Designing a helical minibinder against ribosomal protein bL21

An aspartate in a loop stands out at this site as the only acidic residue on a surface of mostly hydrophobic, polar and basic side chains. The target is large ribosomal subunit protein bL21 from the Terrabacteria group, and the binder is a 70-residue minibinder that meets it with two helices. All structures and outcomes here are computed predictions, with no assay behind them.

Target sequence: MYAIIATGGKQYKVSEGDVLDVEKLNAAVGDKVTFDQVLAISGDSLKVAGDVAGAKVEATVMDQGRGKKVVVYHFKPKTGYHKKNGHRQAYTRVKIDSIVG

Starting binder: SEEDEMDDEILKILLKALDILKKRLAKNIAAGASDATIAYIKKNIKTVEKAIENVRERIAARAAAEDESD

The predicted pose of the binder on its target:
């Protein structure tokens, strides 16, 4: 089972137990957070927007990232996308605890 | 690349969701559903279309960056 969520203007495919980096959230490490912008959930069938209006993805904050330069060598040495803000990437690392819907 | 594969997967799922919603809209119009019901389905279609647009823009931006680097 997986869900497509939207947060920070980006879309993510998540399953329970996944660890991923999302656009920075205002939360402390160890906090529970809820993603309520769910676009689709695939379980027995694909449930789409409307069907998932009450759906939520619950996660726990694992880390708050700041000023790391690691992204330069992982995704590309070239910064050919929109060129913004001195190559810093603010992110929040979360673990997906459950998909409710 | 790993990013390309993930974005391709997300796009595929969103396109399938969009197809389902468009078929649902057509069915509800044919069944004479209320204006509110039809508007709600149209709103959900727009939400999914915006998400598809965002993913496609990300893919295009990454492809342009790779071209610059050849």
């Amino acid at each position: 089972m997986y869900a497509i969520i939207a947060t920070g203007g980006k879309q993510y495919k998540v399953s329970e137990g996944d660890v991923l980096d999302v656009e920075k959230l205002n939360a402390a490490v160890g906090d529970k957070v809820t993603f309520d912008q769910v676009l689709a959930i695939s379980g027995d069938s694909l449930k789409v927007a409307g069907d998932v209006a009450g759906a939520k993805v619950e996660a726990t904050v694992m880390d708050q990232g700041r000023g790391k330069k690691v992204v330069v060598y992982h995704f590309k040495p070239k910064t050919g996308y929109h060129k913004k803000n001195g190559h810093r990437q603010a992110y929040t690392r979360v673990k997906i605890d459950s998909i409710v819907g | 690349s790993e990013e390309d594969e993930m974005d391709d997967e997300i796009l595929k799922i969103l396109l399938k969701a969009l197809d389902i919603l468009k078929k649902r809209l057509a069915k509800n119009i044919a069944a004479g559903a209320s204006d509110a019901t039809i508007a709600y389905i149209k709103k959900n279609i727009k939400t999914v279309e915006k998400a598809i647009e965002n993913v496609r823009e990300r893919i295009a931006a990454r492809a342009a960056a790779e071209d610059e680097s050849d």

In the starting model, binder helix 1 runs from target Y2, I4 and K13 across target L39, L46 and V48 to that aspartate, D51. Helix 2 touches target Q11, A49 and G50. Each round applies swaps to the best binder so far, the working design. Below, residues belong to the binder unless marked as the target's.

Round 1. The swaps are I10V/R58N. I10 in helix 1 rests against target I4, Q11, Y12 and K13, while R58 in helix 2 grazes target K10 and Q11. Relative to the start, the pair strengthens the predicted association. V10 keeps all four partners, and N58 hydrogen-bonds to the backbone of target G9. M6 also reaches target Y12, and N54 hydrogen-bonds to target Q11. The smaller side chains may let the helices settle better, though neither swap is tested alone. Both are carried forward.

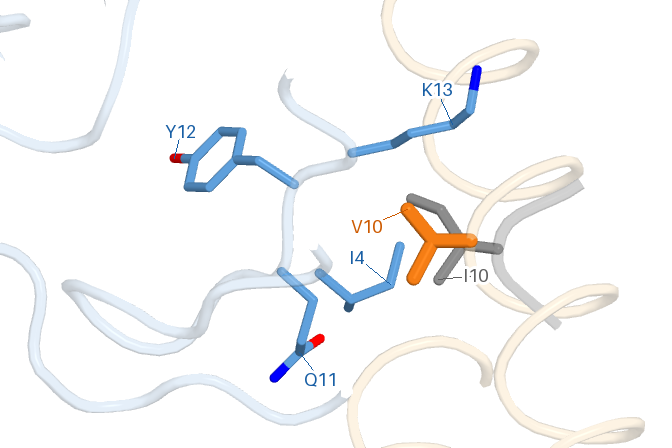
I10V beside target I4, Q11, Y12 and K13, with the old side chain gray, the new one orange and target residues blue. These views use one predicted model apiece and draw its polar contacts as dashes; the text follows the consensus of the predictions, so the two can differ.

Round 2. D7K/I13V/L21F changes three helix 1 residues. D7 brushes target Q11, I13 sits against target Y2, I4 and K13, and L21 lies on target V48. Against the working design, the variant is predicted to bind far more weakly, and it is dropped. K7 has no stable partner, V13 trades target K13 for target L46, and F21 adds target A49 while N44 loses it. Resizing two hydrophobic side chains may upset the fit, but the charge reversal could also contribute.

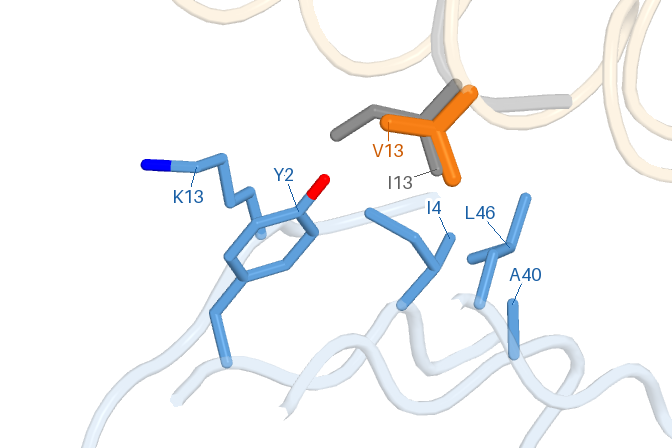
I13V with target Y2, I4, K13, A40 and L46.

Round 3. Next is D7N/A61E/D70Q. D7 has only its light touch on target Q11, and neither A61 in helix 2 nor the terminal D70 holds a contact. Swapped in, the trio boosts predicted binding and becomes the working design. The new side chains are no more engaged than the old, but V55 gains a backbone hydrogen bond with target Q11, and N58 settles against target K10. The edited residues' own contacts don't explain the gain.

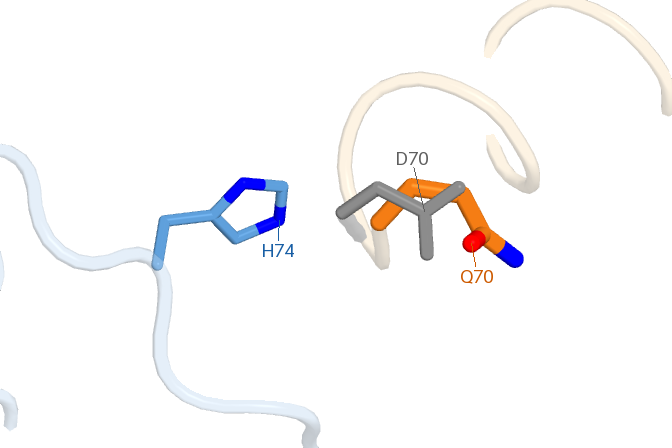
D70Q with target H74.

Round 4. In E9V/A17W, the outgoing E9 forms a salt bridge with target K13, and A17 faces target V48. The pair seems to strongly disfavor complex formation in the model and is discarded. V9 still touches target K13 but cannot pair with its charge. W17 spreads over target A40, L46 and V48, the binder shifts, and L14, K16 and I20 lose target L39, L46 and V48, respectively. The bulky indole plausibly props up a helix that alanine lets lie close.

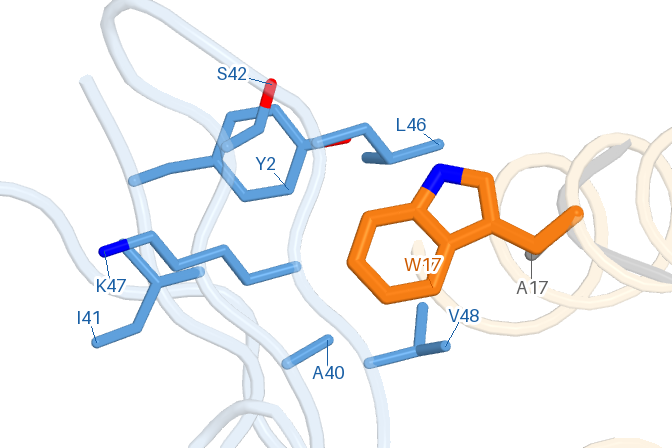
A17W near target A40, L46 and V48, with the old binder laid onto the new pose.

Round 5. The swaps are M6Q/V10F/E68T. M6 leans on target Y12, V10 nestles among target I4, Y12 and K13, and E68 has no lasting contact. My read of the prediction is probably a large loss in affinity, so none is kept. No reliable binding arrangement emerges, leaving no new contacts to inspect. Phenylalanine may be too big for position 10, and glutamine is a less hydrophobic partner for the tyrosine ring.

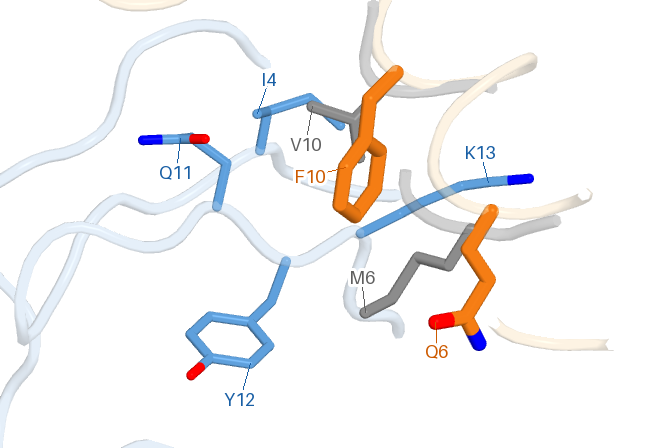
V10F and M6Q with target I4, Q11, Y12 and K13.

Round 6. K16R/I20M/N44L involves both helices. K16 touches target L46, I20 spans target L46 and V48, and N44 meets target A49. Carrying these swaps, the binder is expected to bind worse than the working design, which stays. All three keep their partners, but L44 adds target G50 as Y40 loses it. Disturbed packing at this loop may be the cost, although the helix 1 swaps cannot be excluded.

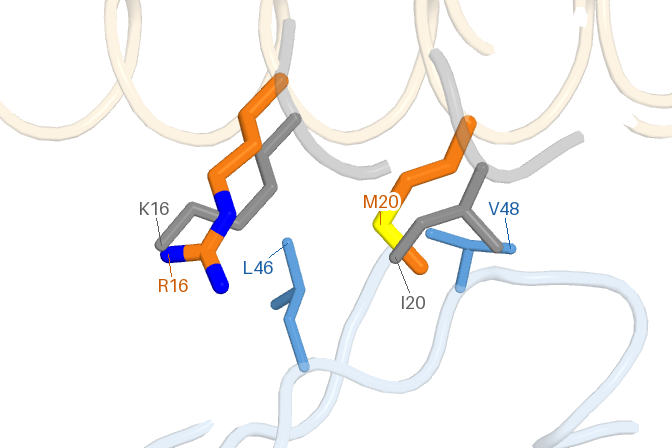
I20M and K16R with target L46 and V48.

Round 7. E9D/N54Q shortens the acid paired with target K13 and lengthens an amide that skims target G9 and Q11. Relative to the working design, it hardly alters the predicted association and is not adopted. D9 keeps the salt bridge without the glutamate's packing, and Q54 hydrogen-bonds to target Q11. This suggests that charge matters more than length at position 9.

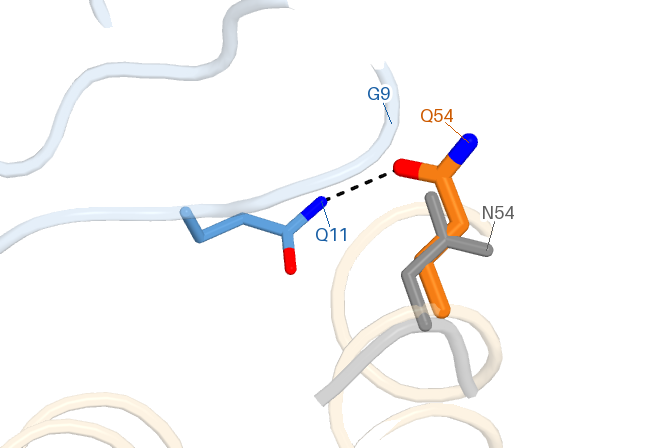
N54Q with target G9 and Q11.

Round 8. E68Y/Q70N alters two C-terminal residues with no steady hold on the target. Variant and working design are predicted to bind about the same, so nothing changes. Y68 lies against target Y73 and H82 and hydrogen-bonds to the histidine, while V55 loses its backbone bond with target Q11. The outlying contact may add little, or the gain and loss may cancel.

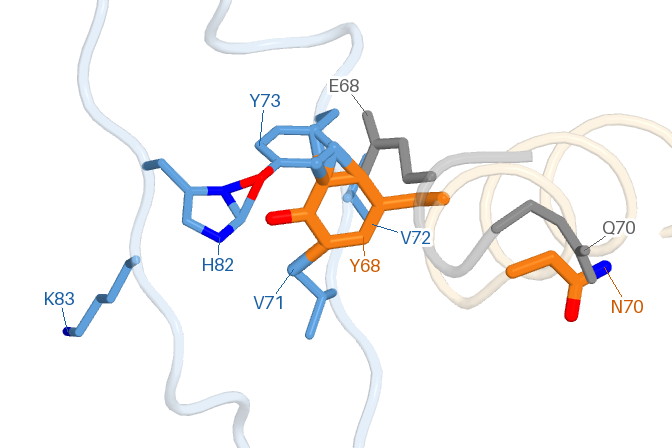
E68Y and Q70N with target residues including Y73 and H82, the old binder laid onto the new pose.

Round 9. In E9D/N58E, both original residues meet lysines, E9 at target K13 and N58 at target K10. Swapped in, the pair leaves computed binding about level and is not retained. Each new acid forms a salt bridge with its lysine, while I20 slips off target L46. Surface ion pairs compete with water, which may be why an extra one brings no clear benefit.

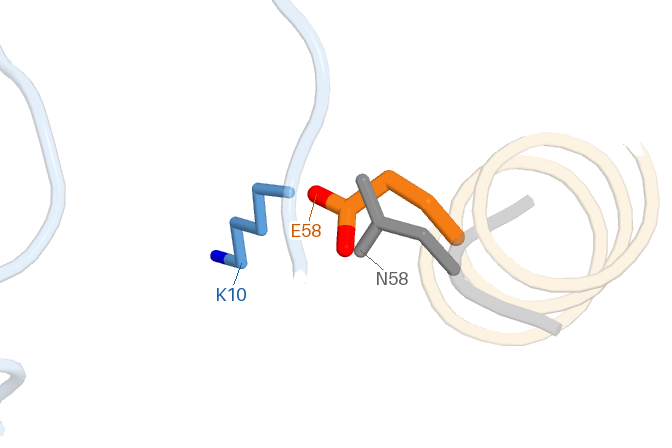
N58E with target K10.

Round 10. N7D/N58R restores two starting residues, replacing asparagines that graze target Q11 and rest on target K10, respectively. In the model, this seems to disfavor complex formation, so the asparagines stay. D7 holds no contact, while R58 keeps target K10 and hydrogen-bonds to the backbone of target Q11. E9's salt bridge to target K13 and V55's backbone bond with target Q11 both disappear, perhaps outweighing the new bond.

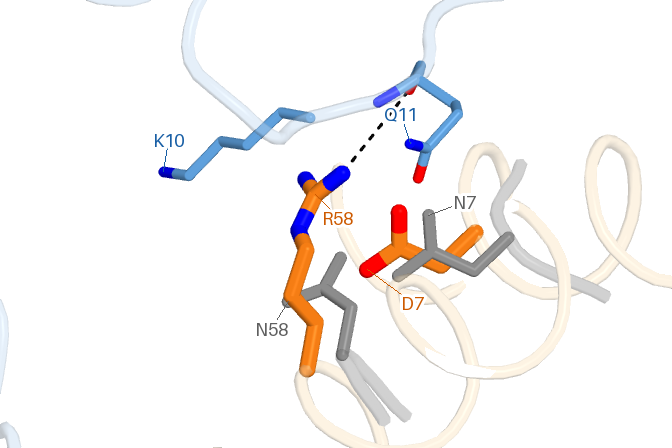
N58R and N7D with target K10 and Q11.

Round 11. E9Y/I20K replaces the acid on target K13 and the isoleucine across target L46 and V48. I read this prediction as a probable loss in affinity, and the pair is dropped. Y9 touches target K13 and hydrogen-bonds to target Y2. K20 keeps target V48 and bonds to the backbone of target L46, which K16 no longer touches. The new hydrogen bonds may not repay losing an ion pair and putting a charge on a hydrophobic patch.

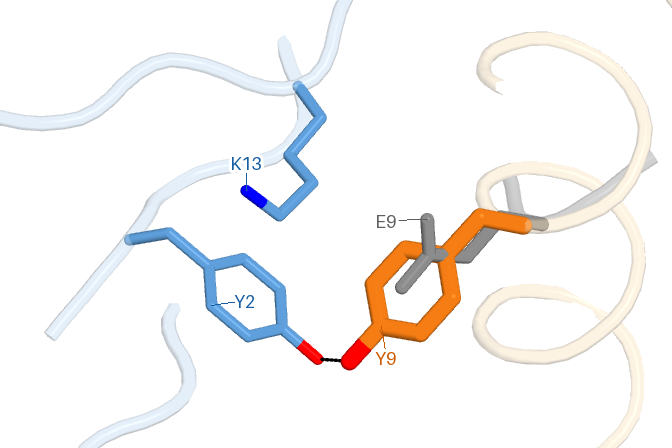
E9Y with target Y2 and K13.

Round 12. The swaps are L21G/D67Y. L21 sits on target V48, and D67, late in helix 2, has no regular partner. With both, the binder is predicted to bind much like the working design, which is retained. Neither new residue engages the target, though M6 picks up target K13 and V10 picks up target Q11. The leucine's contact looks dispensable, possibly because A17 and I20 also cover target V48.

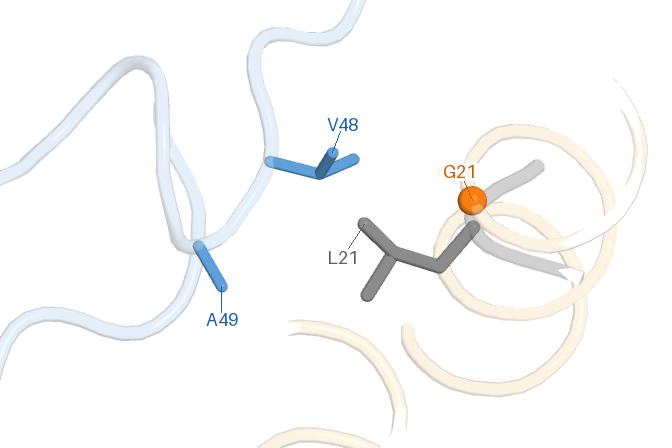
L21G with target V48 and A49.

Round 13. N44Q/N54D edits helix 2, where N44 contacts target A49 and N54 lightly brushes target G9 and Q11. The pair weakens the modelled association and is set aside. Both new residues keep those contacts, but Y40 loses target G50 and K16 loses target L46. As in round 6, a larger residue at 44 accompanies Y40's departure, hinting at limited room. The new charge at 54 could also matter.

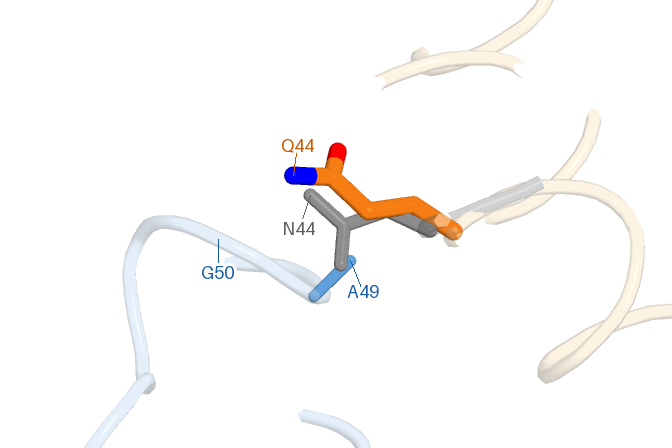
N44Q with target A49 and G50.

Round 14. I20L/L21A changes two neighbors on target V48, of which I20 also touches target L46. The variant and the working design come out about equal in predicted binding, so the latter stays. The binder shifts, with L20 keeping only target L46, A21 losing contact, and A17 moving from target V48 to target L46. This patch apparently accepts more than one hydrophobic arrangement.

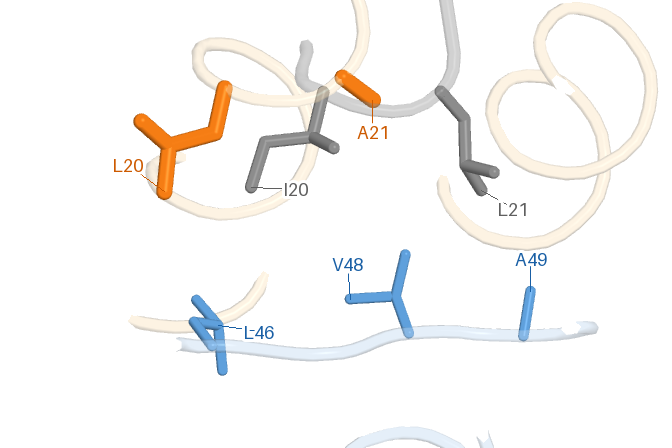
I20L and L21A with target L46, V48 and A49.

Round 15. E5R/N58R puts arginines in place of E5, which has no stable contact, and N58, which lies against target K10. The change does not appreciably alter predicted binding and is not kept. R5 stays unengaged, and R58 rests on target K10 despite their like charges. Since arginine at 58 is tolerated here, N7D becomes the likelier cause of the loss in round 10, though E5R clouds the comparison.

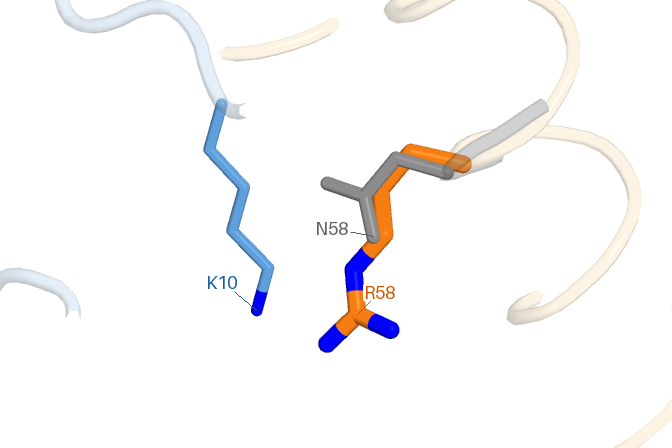
N58R with target K10.

Round 16. In R24D/V55F, the original R24 forms a salt bridge with target D51, and V55 meets target Q11 through packing and a backbone hydrogen bond. The pair seems to sharply disfavor the modelled complex and is discarded. D24 has no partner, while F55 keeps only the packing. The binder shifts, pulling M6 and V10 off target Y12 and L14 off target L39. Repulsion from target D51 and extra bulk at 55 are both plausible causes.

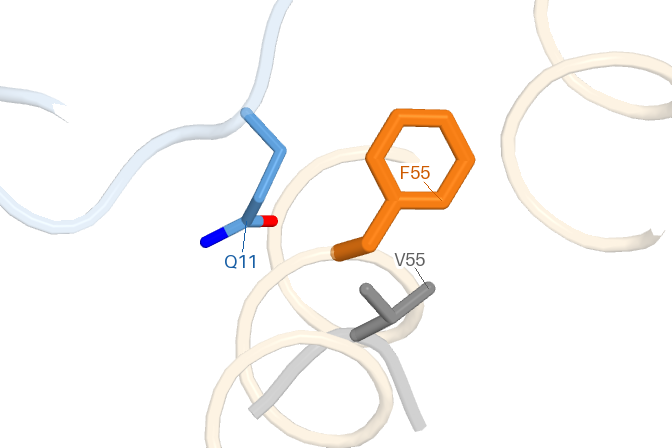
V55F with target Q11.

Round 17. The swaps are I13L/R24M/N54K. I13 contacts target Y2, I4 and K13, R24 pairs with target D51, and N54 skims target G9 and Q11. My read is probably a large drop in computed affinity, so the working design stands. L13 and K54 keep their predecessors' partners, but M24 merely grazes target V48 and A49. V10 also loses target I4, and A17 loses target V48. The missing salt bridge, shared with round 16, is a suspect, as is the altered branching at 13.

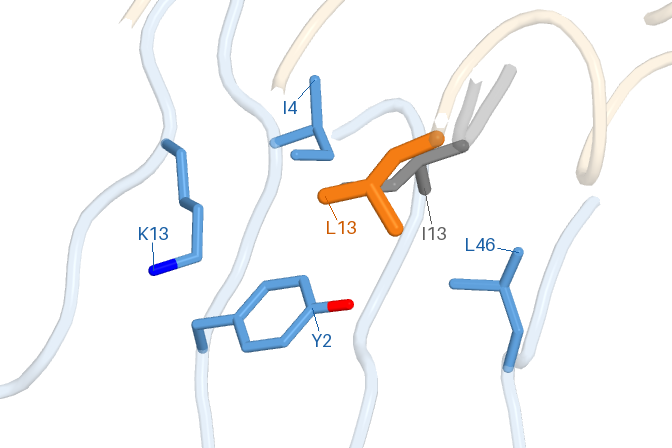
I13L with target Y2, I4, K13 and L46.

Round 18. I20K/N44Q/Q70D replaces I20 on target L46 and V48, N44 on target A49, and the unengaged Q70. Carrying all three, the binder is predicted to bind far worse, and they are dropped. K20 again bonds to the backbone of target L46, and Q44 keeps target A49. However, K16, Y40 and N58 lose target L46, G50 and K10, respectively. The penalties suspected in rounds 11 and 13 may be adding up.

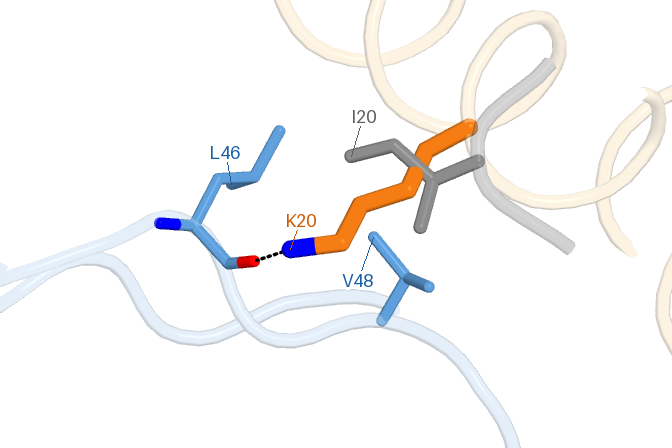
I20K with target L46 and V48.

The best design overall comes from round 3. It carries D7N/I10V/R58N/A61E/D70Q, has a confidently modelled interface, and is predicted to bind far better than the start.

Final binder: SEEDEMNDEVLKILLKALDILKKRLAKNIAAGASDATIAYIKKNIKTVEKAIENVRENIAERAAAEDESQ

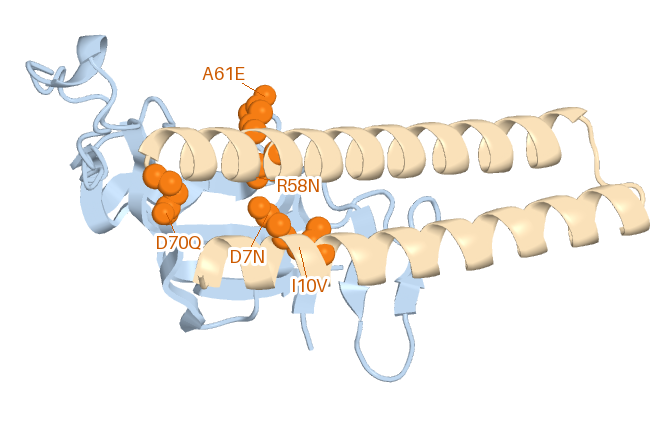
The final complex, with the target pale blue, the binder pale orange and side chains that differ from the start as orange spheres.

Because the swaps always come in groups, preferences at single positions are inferences. The predictions favor a compact hydrophobic face on helix 1, with V10 and I13 around target I4, L14 on target L39, a small A17 on target V48, and isoleucine or leucine at 20 on target L46. They favor complementary charges at either end, meaning an acid at 9 for target K13 and arginine at 24 for target D51. On helix 2, they favor Y40 and N44 against target G50 and A49, and V55 against target Q11. Both improving rounds introduce an asparagine, at 58 or at 7, although 58 also tolerates either charge, and 21 can shrink at little apparent cost.

The predictions go against variants with aromatic bulk at 10, 17 or 55, lysine at 20, a larger residue at 44, a charge at 7, a replacement for I13, or either flanking salt bridge removed. Extra polar contacts at the rim bring no clear predicted gain, so the models favor preserving the close hydrophobic fit and the two ion pairs that bracket it.